Interviewer: How does a nanobody grip a sheet where aromatic and aliphatic side chains lie among charged ones? That is the problem posed by this YwqK family antitoxin from Porphyromonas, or possibly one domain of it.

The target sequence is: MCLISFGEDRPSPTGVYESRYPDGTLRERCAYKDYKWEGLFERWHPNGQLSERCFYRGGLLDGLSEWWLDNGQISIRRTYKRGKLDGLYEEWYDNGQLKFRVECRCGRPHGLFQEWYDTGELKSSVMCNNGEIEKQWRQ

The starting nanobody, numbered sequentially, is: QVQLQESGGGLVQAGGSLRLSCAASGSVSEDSLMTWYRQAPGKQREWVATMSPFDRKSYASSVEGRFTLSRDNAKNTVYLQMNSLKPEDTAVYYCNLREERGDYWGQGTQVTVSS

Predicted structure:
């Protein structure tokens, strides 16, 4: 578990803590409960745009986890439950097109797994069962 | 603390090949992304390729078909095999490791492709 406090990697008993870049711009904001990450975590690019937002419960990722490029475009979106991927996991190309989308359960692909080229054209579409590919369709 | 070390750059003639390595020291989570970027003189850094969870590999259209990612998990190393190199591939290549609450960069390795 990382240590975080005001501007330092140090865990705190309970509270909301921030750190800043040398020029004073907000870099990171995190919440703790009983020396564990709890609730919202946010990080910003040096230009002030949000770079990361995720949720913790009892020190584990639980809920959405999102990352953005420094121009505000979504780059990665993941859904976690008790520290494991559970729900939708998506990545985007820098041009804003969806790169892939995979349904997950208990940290493994389970459901539809689709990939696209950066043109937006479908590259592959398969069904996964507990990490194993069952069927593959191409268009 | 994670440190990244790129290697494998050099001078090569157009049409040639190089293999870059990005080795990580320390523990790397299963959910991390290992990405190659490049920056040519006077240009902004551009994305080249990403190794994502579930052995997912993605490439910029300018390099797809020519560059190939691979991984050696025992060594915490990701490789970029660069074939059919062109002068426009000349750049400093950087590797990046992105984890939840961690974003680490190597110092870069120069690739120069002569015509």

Designer: Every structure here, and every gain, loss or tie, is computed rather than measured.

Interviewer: I'm tempted to drop the candidate with T50->Q and S52->A, in CDR2. Would I miss a better binder?

Designer: No, predicted binding falls sharply. Q50 gains a hydrogen bond to target R78, but A52 loses serine's hydrogen bond to target E91 and its packing against F100. The pose differs, and neither change can be blamed alone.

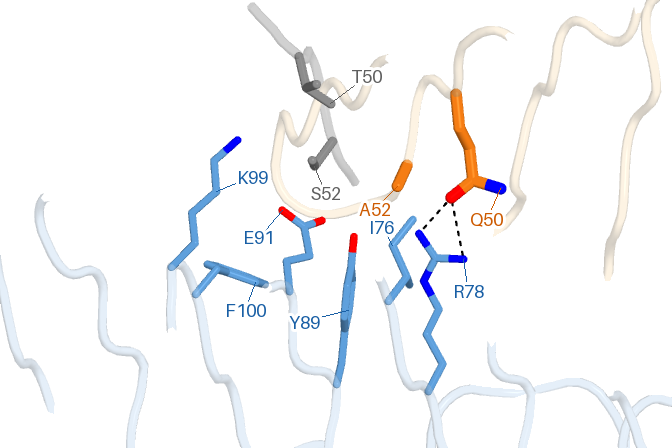
T50->Q and S52->A near target R78, E91 and F100, with old side chains gray, new ones orange and target residues blue. In every panel, a dashed line is a polar contact in that particular model; some don't hold up in repeat predictions, and the text doesn't count them.

Interviewer: Before I order F54->W, does it hurt binding?

Designer: No, it is predicted to help. This CDR2 residue sits against target L85, Y89, C104 and P109. Tryptophan keeps those and trades G107 for V102 and R108, probably covering the largely nonpolar patch better. This becomes the parent.

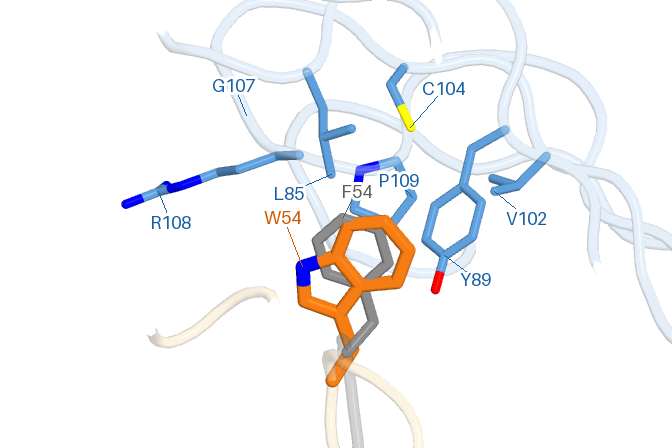
F54->W beside target L85, Y89, C104 and P109.

Interviewer: What would you anticipate from W54->E?

Designer: A steep predicted decline, with no reliable pose. A carboxylate is presumably costly to bury where the ring lay.

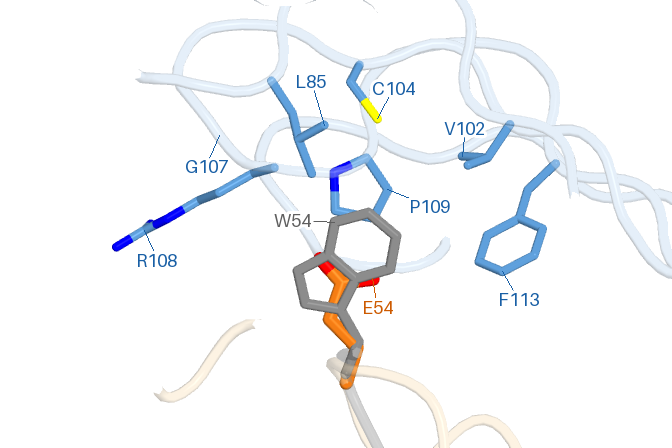
W54->E overlaid on the parent's pose, near target L85, C104 and P109.

Interviewer: Do D31->Y and W54->V together do anything to binding?

Designer: Yes, they greatly weaken it in the model, leaving no trustworthy pose. In CDR1, D31 hydrogen-bonded to target Y80 and, through its backbone, R78. Valine may be too small for its patch, but the effects can't be separated.

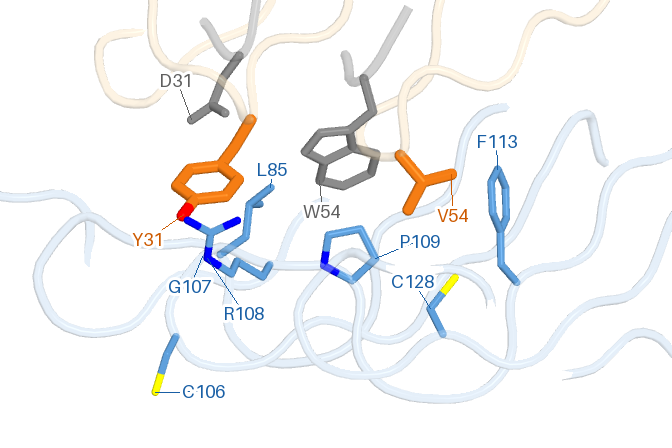
D31->Y and W54->V, with target L85, R108 and P109.

Interviewer: Would skipping W54->S cost me a better binder?

Designer: No, expected binding is far worse, and the placement is uncertain. Small, polar serine probably cannot replace the ring's packing.

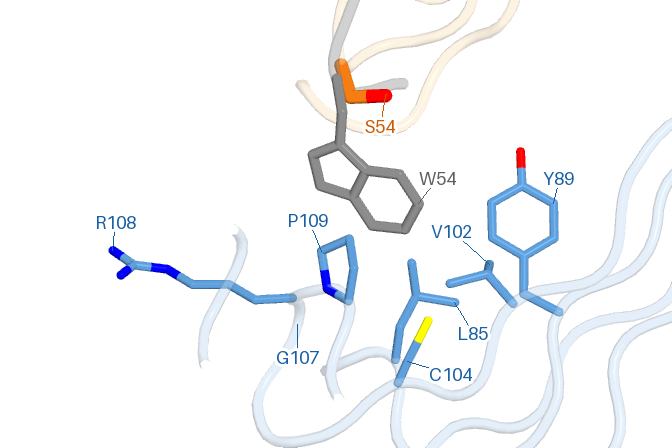
W54->S overlaid on the parent's pose, near target L85, Y89 and P109.

Interviewer: Does pairing K57->R with R98->Y harm binding?

Designer: Yes, badly, by prediction. Binder position 57 hardly engages the target either way. In CDR3, Y98 keeps arginine's packing on target W67 and adds hydrogen bonds to it and E52. However, binder E100 loses its salt bridge to target R78, hydrogen bond to S65 and packing on W67.

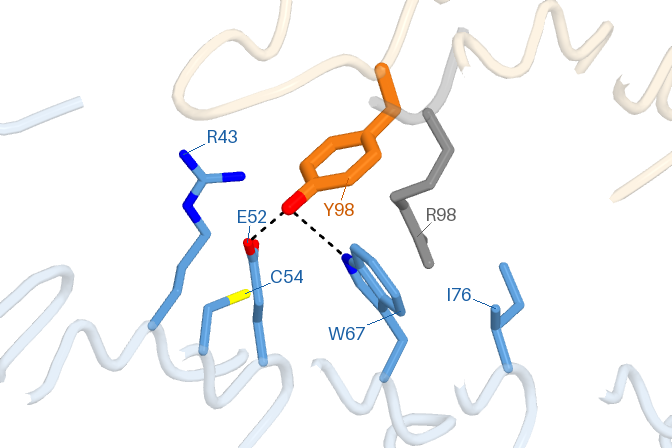
R98->Y near target E52 and W67.

Interviewer: What do you expect from R98->D alone?

Designer: A large computed decline. Aspartate contacts target W67 but brings negative charge near target E52. Binder E100 loses the same contacts again, suggesting that R98 helps hold it in place.

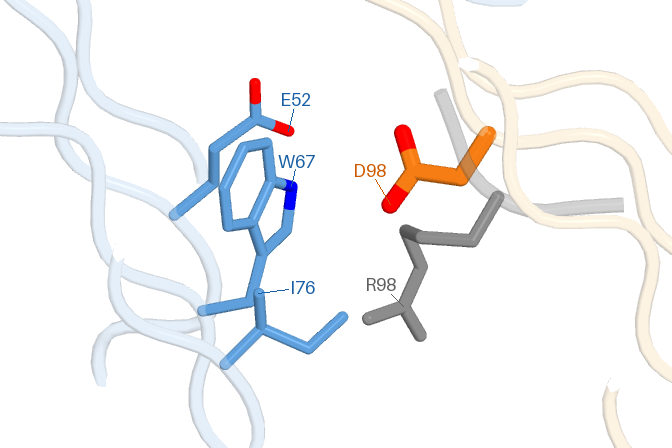
R98->D beside target E52, W67 and I76.

Interviewer: Does combining P53->V and R101->L matter?

Designer: Yes, modelled binding is much weaker, with no dependable pose. Binder P53 rested on target Y89. Binder R101 paired with target E28, lay against W37, F41 and Y56, and made backbone hydrogen bonds to R43 and E52. Either change could be responsible.

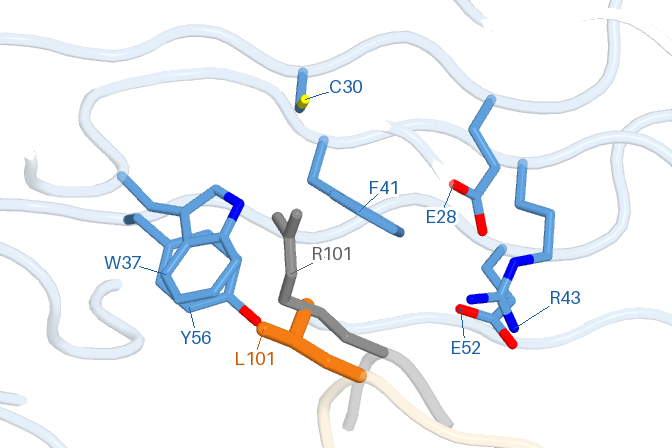
R101->L near target E28, W37, F41 and Y56.

Interviewer: If I drop R56->Y with S58->T, in CDR2, do I miss anything?

Designer: Yes, a predicted improvement. Tyrosine trades arginine's salt bridge to target E115 for a hydrogen bond, and packs against target F100 as well as F113. Threonine keeps serine's hydrogen bond and packing with target K99. Aromatic packing plausibly helps, though the credit belongs to the pair. Both carry into the new parent.

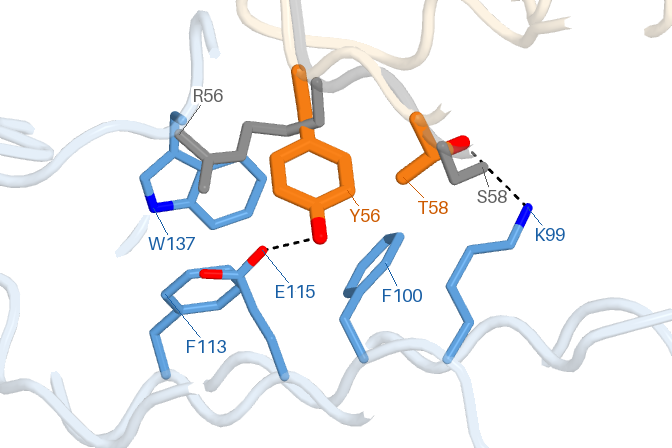
R56->Y and S58->T near target K99, F100, F113 and E115.

Interviewer: Before D31->W goes on the order sheet, does it hurt?

Designer: Yes, predicted binding suffers. Tryptophan reaches target Y89, G107 and P109 but gives up the hydrogen bond to Y80. The pose shifts, and binder W54 loses target L85 and C104, perhaps because the rings compete for one patch.

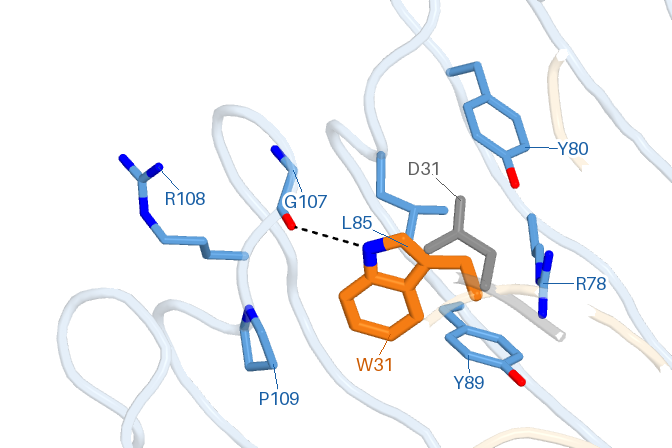
D31->W near target Y80, L85, Y89 and P109.

Interviewer: What outcome would W54->F with Y56->F give?

Designer: A decline, in the model. Both rings still pack, but the parent's hydrogen bonds from binder W54 to the target's G107 backbone and from binder Y56 to target E115 disappear. Those polar groups probably contribute, in unknown shares.

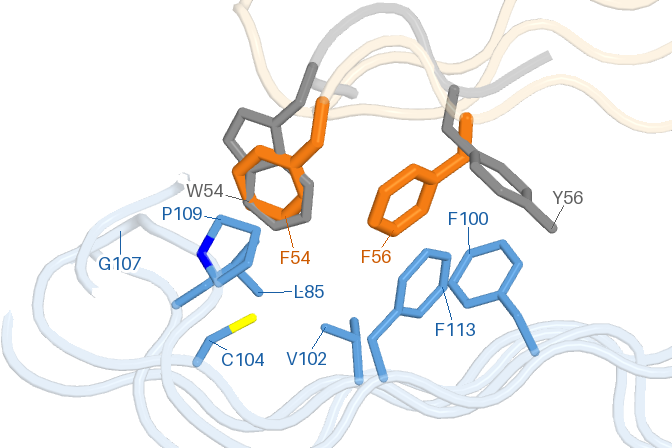
W54->F and Y56->F near target F100, G107, P109 and F113.

Interviewer: Does W54->M affect binding at all?

Designer: Yes, it is predicted to weaken it greatly. Methionine retains target Y89, C104 and P109 but loses L85, R108 and the G107 hydrogen bond. Being hydrophobic seems insufficient without a broad ring.

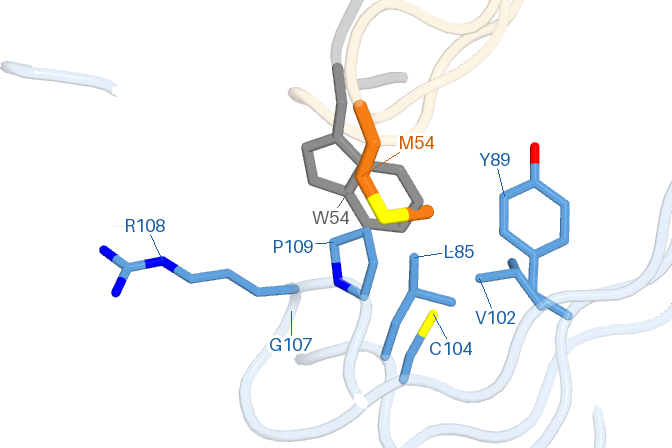
W54->M among target L85, Y89, C104 and P109.

Interviewer: I'm inclined to leave out R101->G. Would I lose a better binder?

Designer: Yes, keep it; computed binding improves. Glycine gives up packing on target F6, W37, F41 and Y56 but keeps the backbone hydrogen bonds to R43 and E52. Contacts alone don't explain the gain, though removing positive charge near target R43 or freeing the loop might. This is now the parent.

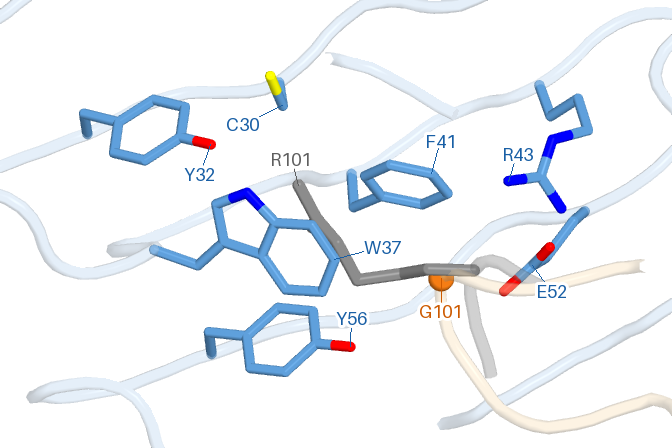
R101->G near target W37, F41, R43 and E52.

Interviewer: Do Y56->V and E100->F together damage binding?

Designer: Yes, the predicted loss is large. Valine still touches target F100 and F113 but loses E115. The binder's new phenylalanine packs around target W67, yet forfeits glutamate's salt bridge to R78 and hydrogen bonds to S65 and Y80. Either loss could matter.

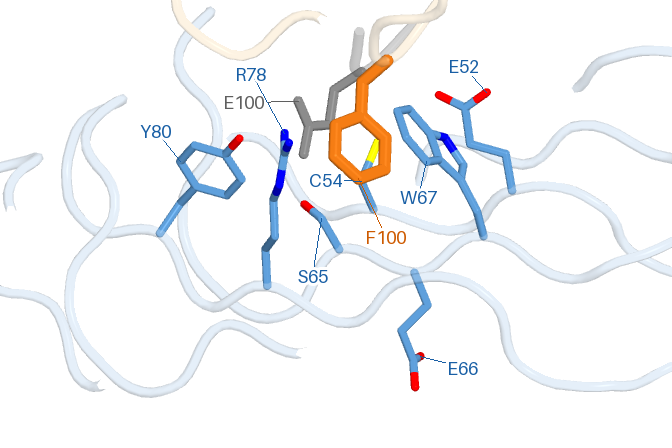
E100->F near target S65, W67, R78 and Y80.

Interviewer: What would you anticipate from Y56->S with G102->A?

Designer: Much poorer modelled binding, and a shifted pose. Serine hydrogen-bonds to target E115 but no longer packs on F100 or F113. CDR3 position 102 only grazes target R43 either way, so I suspect the missing ring, though alanine could disturb the loop.

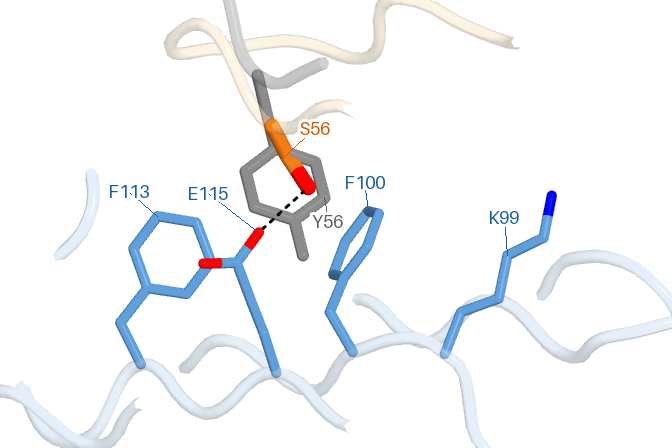
Y56->S near target F100, F113 and E115.

Interviewer: Does Y56->N alone make a difference?

Designer: Yes, expected binding drops steeply. Asparagine keeps only target F113, the pose moves, and binder T58 loses its hydrogen bond to target K99. Tyrosine's ring and hydroxyl seem to steady this region.

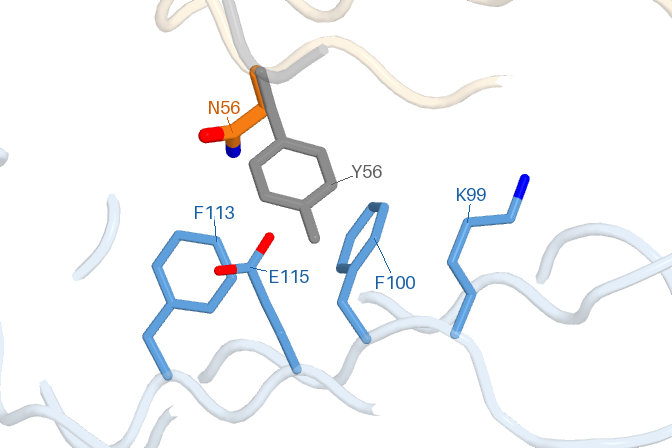
Y56->N near target K99, F100, F113 and E115.

Interviewer: Which design comes out best overall?

Designer: The one carrying F54->W, R56->Y, S58->T and R101->G. It has a confidently modelled interface and is predicted to bind far better than the start.

Its sequence is: QVQLQESGGGLVQAGGSLRLSCAASGSVSEDSLMTWYRQAPGKQREWVATMSPWDYKTYASSVEGRFTLSRDNAKNTVYLQMNSLKPEDTAVYYCNLREEGGDYWGQGTQVTVSS

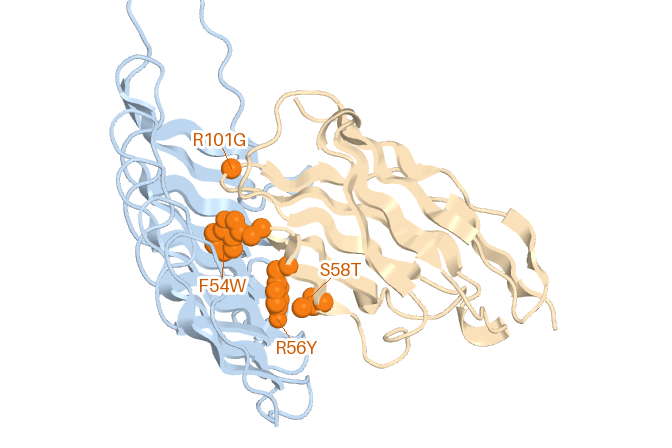
The final complex, with the target pale blue, the binder pale orange and side chains differing from the start as orange spheres.

Interviewer: So what does this target want from a binder?

Designer: The predictions favor CDR2 aromatics that also hydrogen-bond: tryptophan at 54 against target L85, Y89, C104 and P109, and tyrosine at 56 against target F100, F113 and E115. Around them, they favor keeping binder D31, S52 and T58 as polar partners for target Y80, E91 and K99, respectively. In CDR3, they favor R98 against target W67, glutamate at 100 paired with target R78, and glycine at 101, whose backbone meets target R43 and E52.

They argue against nonaromatic replacements for W54 or the binder's Y56, a bulky ring at 31, and an acid at 98. Added contacts that displace existing ones tend to fare poorly in these models.